# A nanobody against a HicB family antitoxin

A tryptophan on a β-strand, just past a short acidic loop, is the most distinctive residue of this site. The target was a type II toxin-antitoxin system HicB family antitoxin from Hyphomicrobiales, possibly a single domain of it, and the binder was a 123-residue nanobody (VHH). All structures and effects described here were predicted by computation, and none was measured.

Target sequence: MSRIEWRQDHVAGVPLNRHVGFVGCIEVGSVAYDGSNRFWIWSTPLQEDAWGYGPTEQAARAALEFWLASWLENFRPFFQADGTPPA

Starting nanobody: QVQLVESGGGLVQAGGSLRLSCAASGSISSGNAMGWYRQAPGKERELVAAINSSGYPSYADSVKGRFTISRDNAKNTVYLQMNSLKPEDTAVYYCNFFNRVLLGGETVYYVYWGKGTPVTVSS

Computed backbone of the complex, before any changes:
């Protein structure tokens, strides 16, 4: 189902309340806890104004996955009917 | 600055419905998110539902399936449809508005809060 591989972020060996999502070697987004407001923020380097928040890590991950799927649909005409790239 | 005005609260019987509205005015950016928090007496404020600028919603588990968040970008208004209300939903409901702004290469979140609208659900 999910093709996003999640890795917990660290600073100087200390784990953060932030998880970065990858597809292969490409960073597709991240989720991070905002302790001041007690919610999870999702965002993506693929589009600066694409972000949101939710009450749980799972909700933020799901939002990023939904956004990514929608964003990828913009590229469907680039691919052949069987999903392979152009020849 | 952004000003927020909530409406739609009140007293309702268990099993009933209410629809909350929150209108944002002032300097509205396209990269925003809106949400609803609630605070019951003696409890911490909790995020109930949030919706980003493209309309993707998120919900707390305690309200999933009963509450629906939506927004009207033309009116800069967020709505919370609350169905199948329970006494446990009794709280002051606050709307909030978040801007994510890039200043000098750094991301800054501007947070704005409404004054709150009380909701009481009686048995």
């Amino acid at each position: 189902m999910s093709r996003i591989e999640w890795r917990q972020d660290h600073v100087a060996g200390v784990p953060l309340n932030r998880h970065v999502g990858f597809v292969g070697c490409i960073e597709v987004g991240s989720v991070a806890y905002d302790g001041s407001n007690r919610f999870w923020i999702w965002s993506t380097p693929l589009q600066e104004d694409a972000w949101g928040y939710g009450p749980t890590e799972q909700a933020a991950r799901a939002a990023l996955e939904f956004w990514l799927a929608s964003w990828l649909e913009n590229f469907r005409p680039f691919f052949q009917a069987d999903g392979t790239p152009p020849a | 600055q952004v000003q927020l005005v909530e409406s739609g609260g009140g007293l309702v019987q268990a099993g009933g419905s209410l629809r909350l509205s929150c209108a944002a005015s002032g300097s509205i950016s396209s990269g925003n998110a809106m949400g609803w928090y609630r605070q019951a007496p003696g409890k911490e404020r909790e995020l109930v539902a949030a919706i980003n600028s493209s309309g993707y919603p998120s919900y707390a588990d305690s309200v999933k399936g009963r509450f629906t968040i939506s927004r009207d970008n033309a009116k800069n208004t967020v709505y919370l449809q609350m169905n199948s209300l329970k006494p446990e939903d009794t709280a002051v409901y606050y709307c909030n508005f978040f801007n994510r702004v890039l200043l000098g290469g750094e991301t800054v979140y501007y947070v704005y809060w409404g004054k709150g609208t009380p909701v009481t659900v009686s048995s």

Numbering runs sequentially along each chain rather than by an antibody scheme, and residues are the binder's unless marked as the target's. A script chose the edits. Each variant was built on and compared with the reference, the best design up to that point. The first reference, the starting nanobody, had no reliable placement on the target.

## The binder's CDR loops

Predicted affinity after putting asparagine in place of Arg100 and isoleucine in place of Leu102: reduced. These CDR3 edits removed a positive charge and reshaped a hydrophobic side chain. Neither design docked convincingly, so no contacts explained the difference.

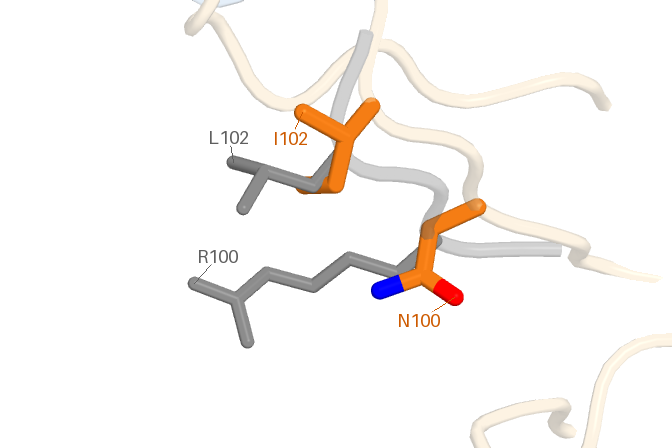
Asparagine in place of Arg100 and isoleucine in place of Leu102, with old side chains gray and new ones orange; target residues, blue in the close-ups, are too distant to appear here. Dashes in these pictures mark polar contacts in a single prediction; a bond that most other predictions lack is treated as absent in the text.

The variant with phenylalanine in place of Val111 was predicted to bind worse and was dropped. The larger CDR3 side chain left the binding position as uncertain as before.

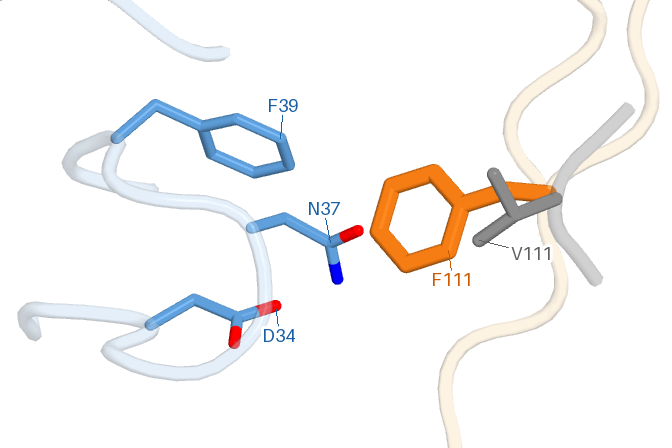
Phenylalanine in place of Val111, with target Asp34, Asn37 and Phe39.

Carrying tryptophan in place of Ser58, glycine in place of Phe98 and methionine in place of Asn99, the binder was impaired in predicted binding. Bulk was added to CDR2 and a ring removed from CDR3, but without a dependable complex the cause stayed unknown.

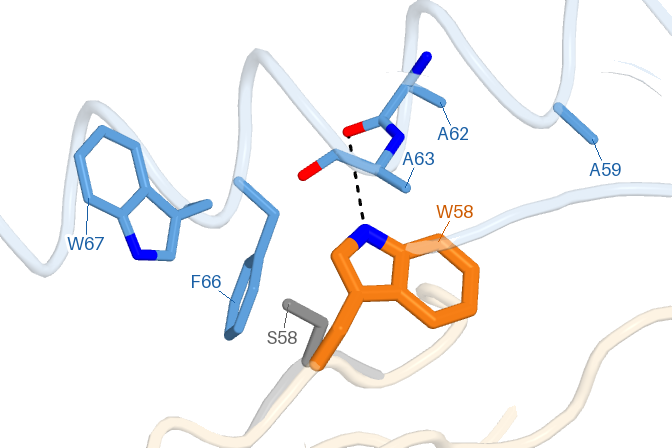
Tryptophan in place of Ser58, with target Ala59, Ala62, Ala63, Phe66 and Trp67.

The variant with asparagine in place of Gly35 showed reduced modelled binding. A side chain may have been hard to accommodate at this CDR1 position, though there was still no trustworthy interface to check.

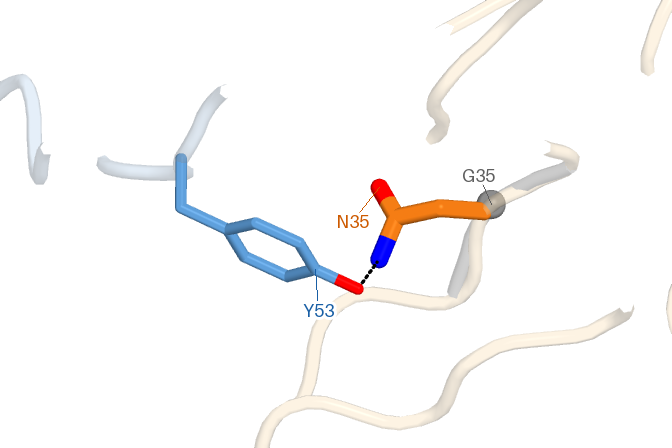
Asparagine in place of Gly35, with target Tyr53.

## The aromatic strand face and neighbouring helix

With leucine in place of Phe98, the binder was expected to bind better, and this became the reference. A well-defined complex appeared, with Leu98 of CDR3 nestled against the target's strand residues Phe39, Trp51 and Tyr53. The gain belonged to this single edit. A compact, branched hydrophobic side chain probably fitted among the three rings more easily than a fourth ring did.

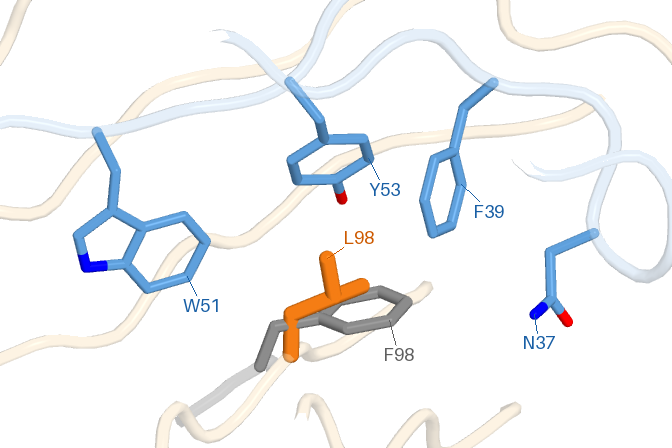
Leucine in place of Phe98, with target Asn37, Phe39, Trp51 and Tyr53.

Predicted affinity after putting tryptophan in place of Ser58 and methionine in place of Leu98: reduced. Ser58 had hydrogen-bonded to the backbone of target Tyr53, and Leu98 had sat against the aromatic cluster. The variant had no clear placement. Losing the hydroxyl, adding a bulky ring or giving up leucine's branched shape could each have contributed.

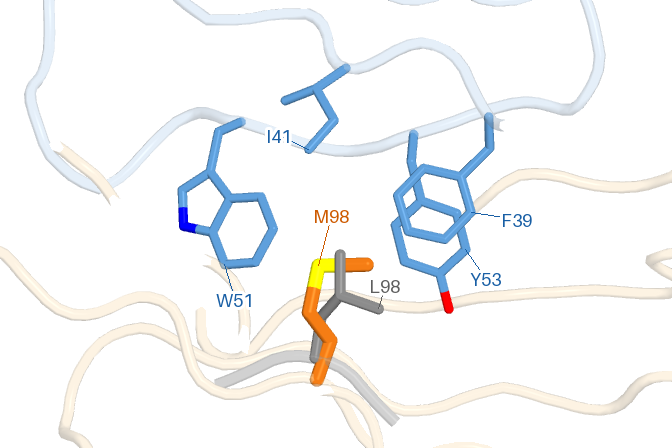
Methionine in place of Leu98, with target Phe39, Ile41, Trp51 and Tyr53.

The variant with threonine in place of Ser58 and glutamine in place of Asn99 was predicted to bind better and was kept as the reference. Thr58 preserved the backbone hydrogen bond and added packing against target Tyr53, Gly54 and Ala59, as suits a residue with both a hydroxyl and a methyl group. Position 99 made no lasting contact before or after. The contacts pointed to threonine, although it was not tested alone.

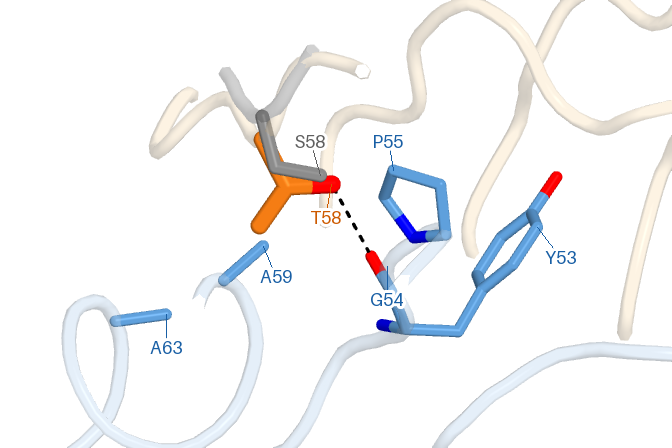
Threonine in place of Ser58, with target Tyr53, Gly54, Pro55, Ala59 and Ala63.

Carrying threonine in place of Ala33 and histidine in place of Tyr56, the binder was severely impaired in predicted binding. Ala33 of CDR1 had rested against target Trp51 and Tyr53, and Tyr56 of CDR2 against Ala63 and Phe66 on the target's helix. The complex became uncertain. Threonine may have crowded the rings, or the smaller, more polar histidine may have covered the helix poorly.

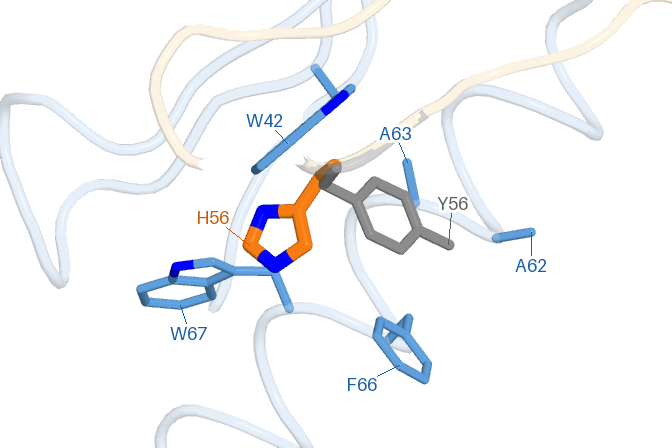
Histidine in place of Tyr56, with target Trp42, Ala62, Ala63, Phe66 and Trp67.

## The target's acidic loop and Trp51

The variant with asparagine in place of Gly31 and lysine in place of Arg100 showed greatly improved modelled binding and became the reference. Gly31 of CDR1 had only grazed target Trp51, whereas Asn31 hydrogen-bonded to target Glu48 and Trp51 and packed against Asp49. Lys100 retained arginine's packing on that tryptophan and its hydrogen bond to the Glu48 backbone, and added a salt bridge to Glu48. An amide and a positive charge both suited the acidic loop, and their shares of the gain could not be separated.

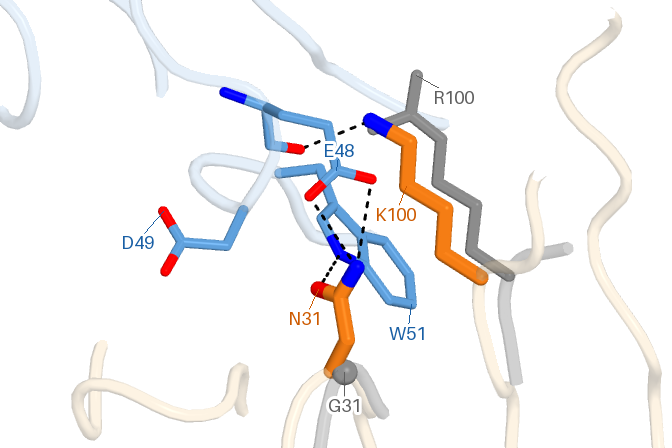
Asparagine in place of Gly31 and lysine in place of Arg100, with target Glu48, Asp49 and Trp51.

With arginine in place of Ser53, glutamate in place of Gln99 and leucine in place of Tyr109, the binder was expected to bind better, and all three edits entered the reference. Position 53 in CDR2 lost a faint contact with target Asp49, while position 99 gained one with target Trp51. Leu109 of CDR3 kept tyrosine's packing on that tryptophan but not on target Ile41. Asn31 began packing on the tryptophan too, yet both hydrogen bonds to target Glu48 and the salt bridge disappeared. These mixed changes did not readily explain the gain.

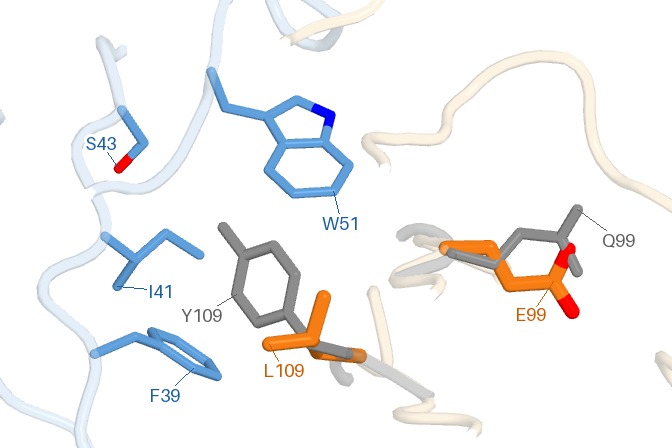
Glutamate in place of Gln99 and leucine in place of Tyr109, with target Phe39, Ile41, Ser43 and Trp51.

## CDR contacts across the target's strands

Predicted affinity after putting tyrosine in place of Ala50 and threonine in place of Arg53: sharply reduced. Ala50 of CDR2 had lain against target Tyr53, while Arg53 had no consistent partner. No reliable complex remained. A large ring in a space filled by a methyl group was the likelier problem, though this was not isolated.

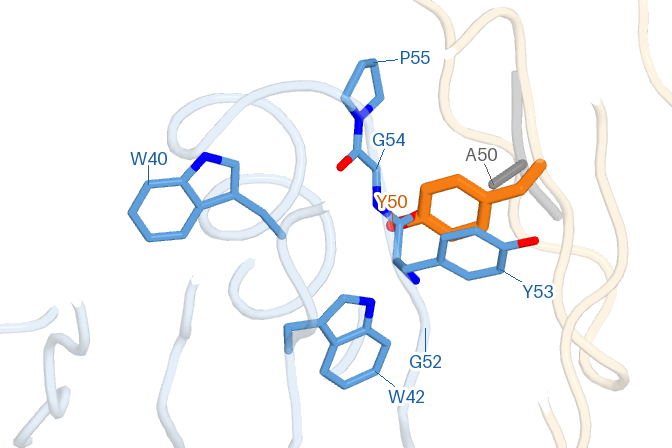
Tyrosine in place of Ala50, with target Trp40, Trp42, Gly52, Tyr53, Gly54 and Pro55.

The variant with glutamate in place of Leu98, valine in place of Thr107 and glutamine in place of Leu109 was predicted to bind much worse and was dropped. Both leucines had packed on target Trp51, while Thr107 only brushed target Glu48. Charged and polar groups probably made poor partners for the aromatic face, and the docking became unreliable.

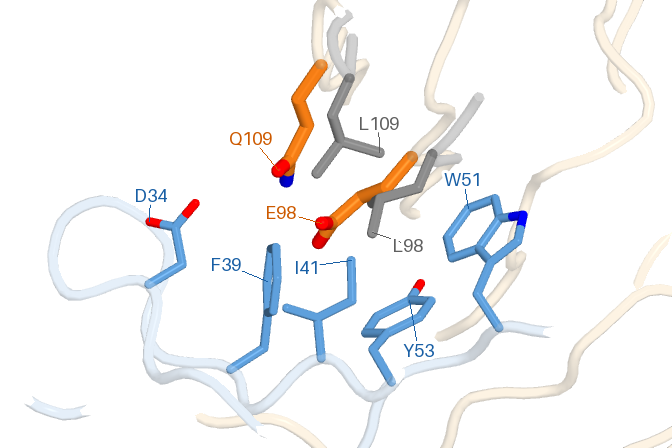
Glutamate in place of Leu98 and glutamine in place of Leu109, with target Phe39, Ile41, Trp51 and Tyr53.

Carrying lysine in place of Asn31, aspartate in place of Tyr56 and serine in place of Val111, the binder was heavily impaired in predicted binding. The edits removed the amide bonded to target Trp51, the ring against the target's helix and the valine packed on target Asn37. Any attraction between lysine and the acidic loop was not enough to preserve a defined complex.

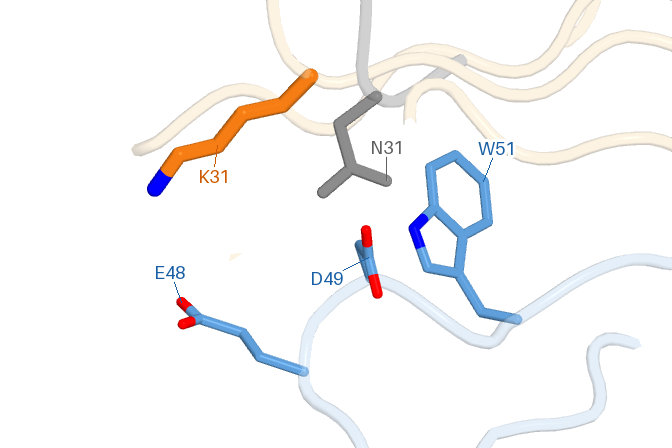
Lysine in place of Asn31, with target Glu48, Asp49 and Trp51.

The variant with leucine in place of Tyr59 and lysine in place of Leu98 showed greatly reduced modelled binding. Tyr59 of CDR2 had made only glancing contact with target Pro55, so suspicion fell on position 98. Burying a charge among the target's rings would be costly whatever its sign, which could explain why no clear placement emerged.

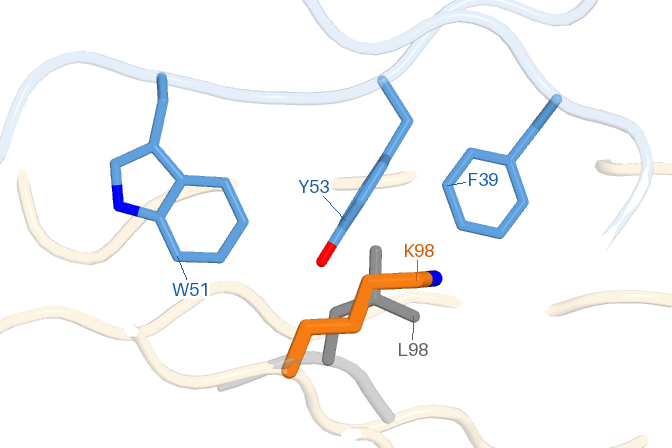
Lysine in place of Leu98, with target Phe39, Trp51 and Tyr53.

With tyrosine in place of Leu98 and tryptophan in place of Lys100, the binder was expected to bind far worse. Both original residues had packed on target Trp51, and the new model was too uncertain to assign contacts. Two large rings may have overfilled the space, consistent with the earlier preference for leucine over phenylalanine.

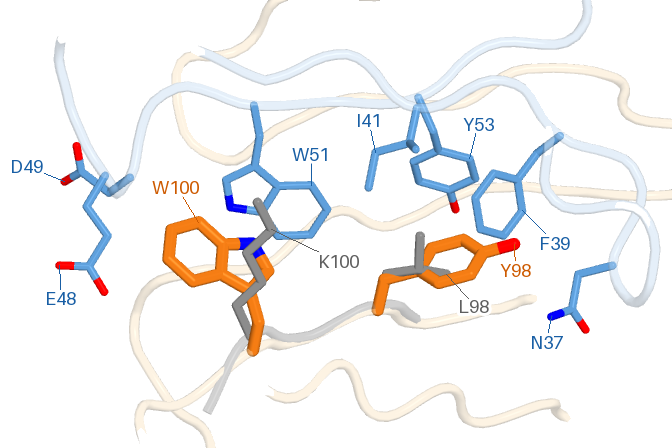
Tyrosine in place of Leu98 and tryptophan in place of Lys100, with target Phe39, Glu48, Trp51 and Tyr53.

Predicted affinity after putting valine in place of both Lys100 and Leu109: sharply reduced. The two longer side chains had lain against target Trp51, and without them the binder had no settled position. Valine is hydrophobic but may have been too short to reach, and a positive charge near the acidic loop was also lost.

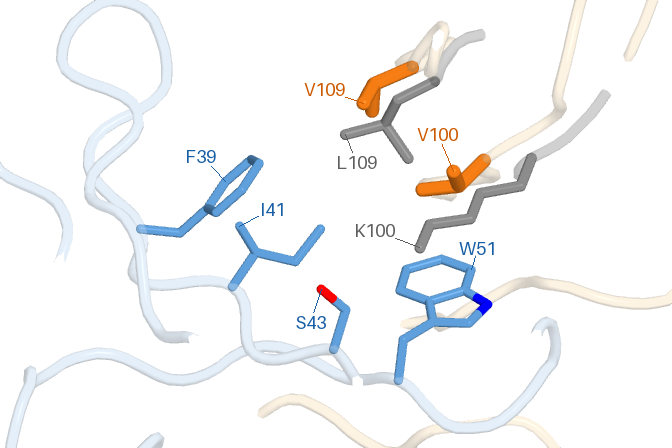
Valine in place of Lys100 and Leu109, with target Phe39, Ile41, Ser43 and Trp51.

The variant with leucine in place of Ala33 and tyrosine in place of Met34 was predicted to bind much worse and was dropped. Ala33 had fitted against target Trp51 and Tyr53, with Met34 just skimming the latter. Enlarging both CDR1 residues left no credible complex. As with threonine, position 33 may have lacked room, though neither replacement was tried alone.

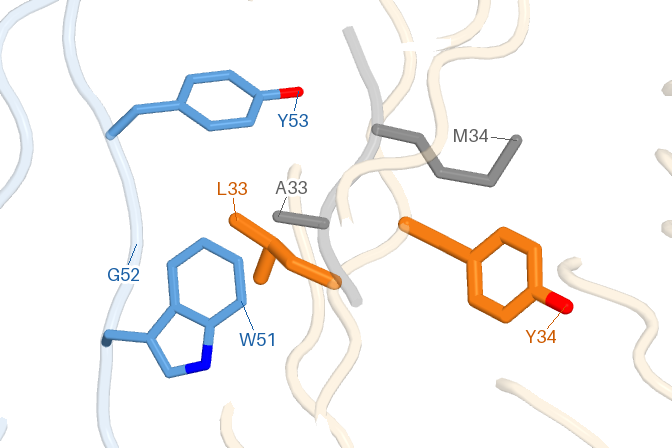
Leucine in place of Ala33 and tyrosine in place of Met34, with target Trp51, Gly52 and Tyr53.

Carrying histidine in place of Asn31, isoleucine in place of Asn52 and methionine in place of Asn96, the binder was severely impaired in predicted binding. All three asparagines had formed hydrogen bonds: Asn31 to target Trp51, Asn52 of CDR2 to that residue's backbone, and Asn96 of CDR3 to target Tyr53. Isoleucine and methionine side chains are poor substitutes in such bonds, which may explain why the docking became doubtful.

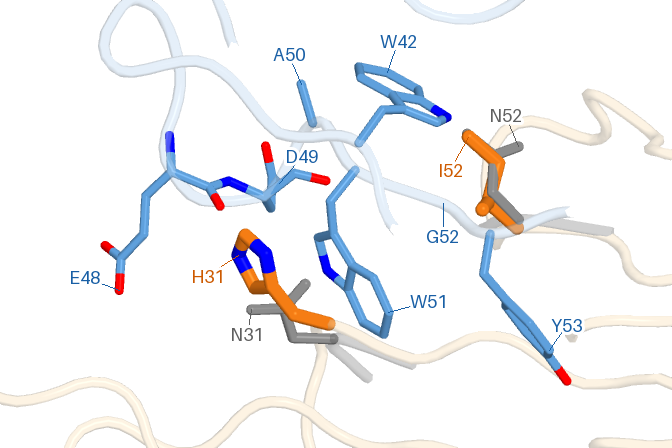
Histidine in place of Asn31 and isoleucine in place of Asn52, with target Asp49, Trp51, Gly52 and Tyr53.

The variant with tryptophan in place of Asn31 and methionine in place of Asn32 showed greatly reduced modelled binding. Asn31 had fitted against target Asp49 and Trp51, while Asn32 met the tryptophan only lightly. No dependable interface remained. Like lysine and histidine, tryptophan may have been too large to reproduce the amide's fit at position 31, though all three came with other edits.

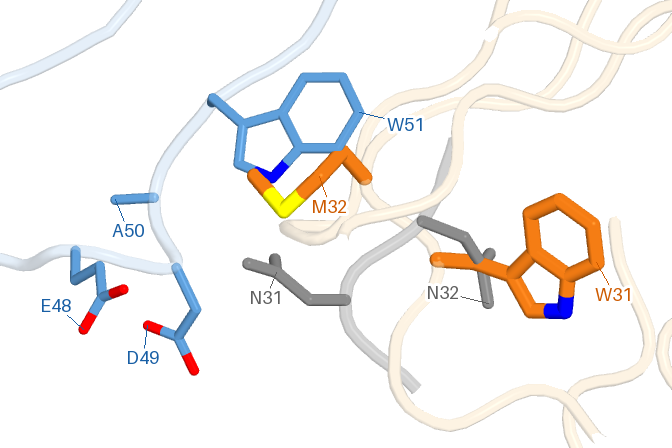
Tryptophan in place of Asn31 and methionine in place of Asn32, with target Glu48, Asp49, Ala50 and Trp51.

## The whole interface

The best design overall differed from the start by Asn31, Arg53, Thr58, Leu98, Glu99, Lys100 and Leu109. It was predicted to bind far better, with a confidently modelled interface.

Final nanobody: QVQLVESGGGLVQAGGSLRLSCAASGSISSNNAMGWYRQAPGKERELVAAINRSGYPTYADSVKGRFTISRDNAKNTVYLQMNSLKPEDTAVYYCNFLEKVLLGGETVLYVYWGKGTPVTVSS

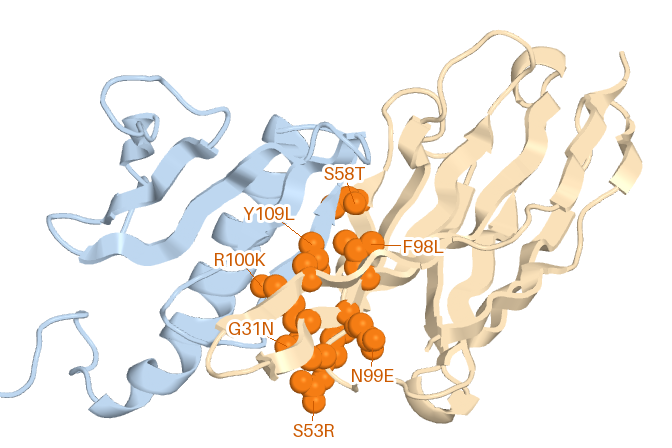
The final complex, with the target pale blue, the binder pale orange and side chains that differ from the start as orange spheres.

The predictions favored a binder organized around target Trp51 and Tyr53. Leucine at 98, touching both rings and target Phe39, was the only gain traced to a single edit. Around it, the preferred design had small alanines at 33 and 50, and side chains long enough to reach the tryptophan at 100 and 109. Hydrogen bonds to the same two target residues came from Asn31, Asn52, Thr58, Asn96 and the backbone of Gly35.

At the edges, Tyr56 covered the target's helix and Val111 met target Asn37. The framework contributed too: Tyr37 and Trp113 contacted target Asn37, Glu44 formed a salt bridge with target Arg38, and Leu47 and Ala60 packed on target Pro55. The salt bridge to target Glu48 appeared dispensable.

The predictions argued against a ring or charge at 98, extra bulk at 33 or 50, shortening 100 and 109 together, and giving up Tyr56 or the hydrogen-bonding asparagines. Most of these cautions rested on combined edits. Overall, the models favored snug aliphatic packing against the target's aromatic rings, bordered by small polar side chains that supply hydrogen bonds.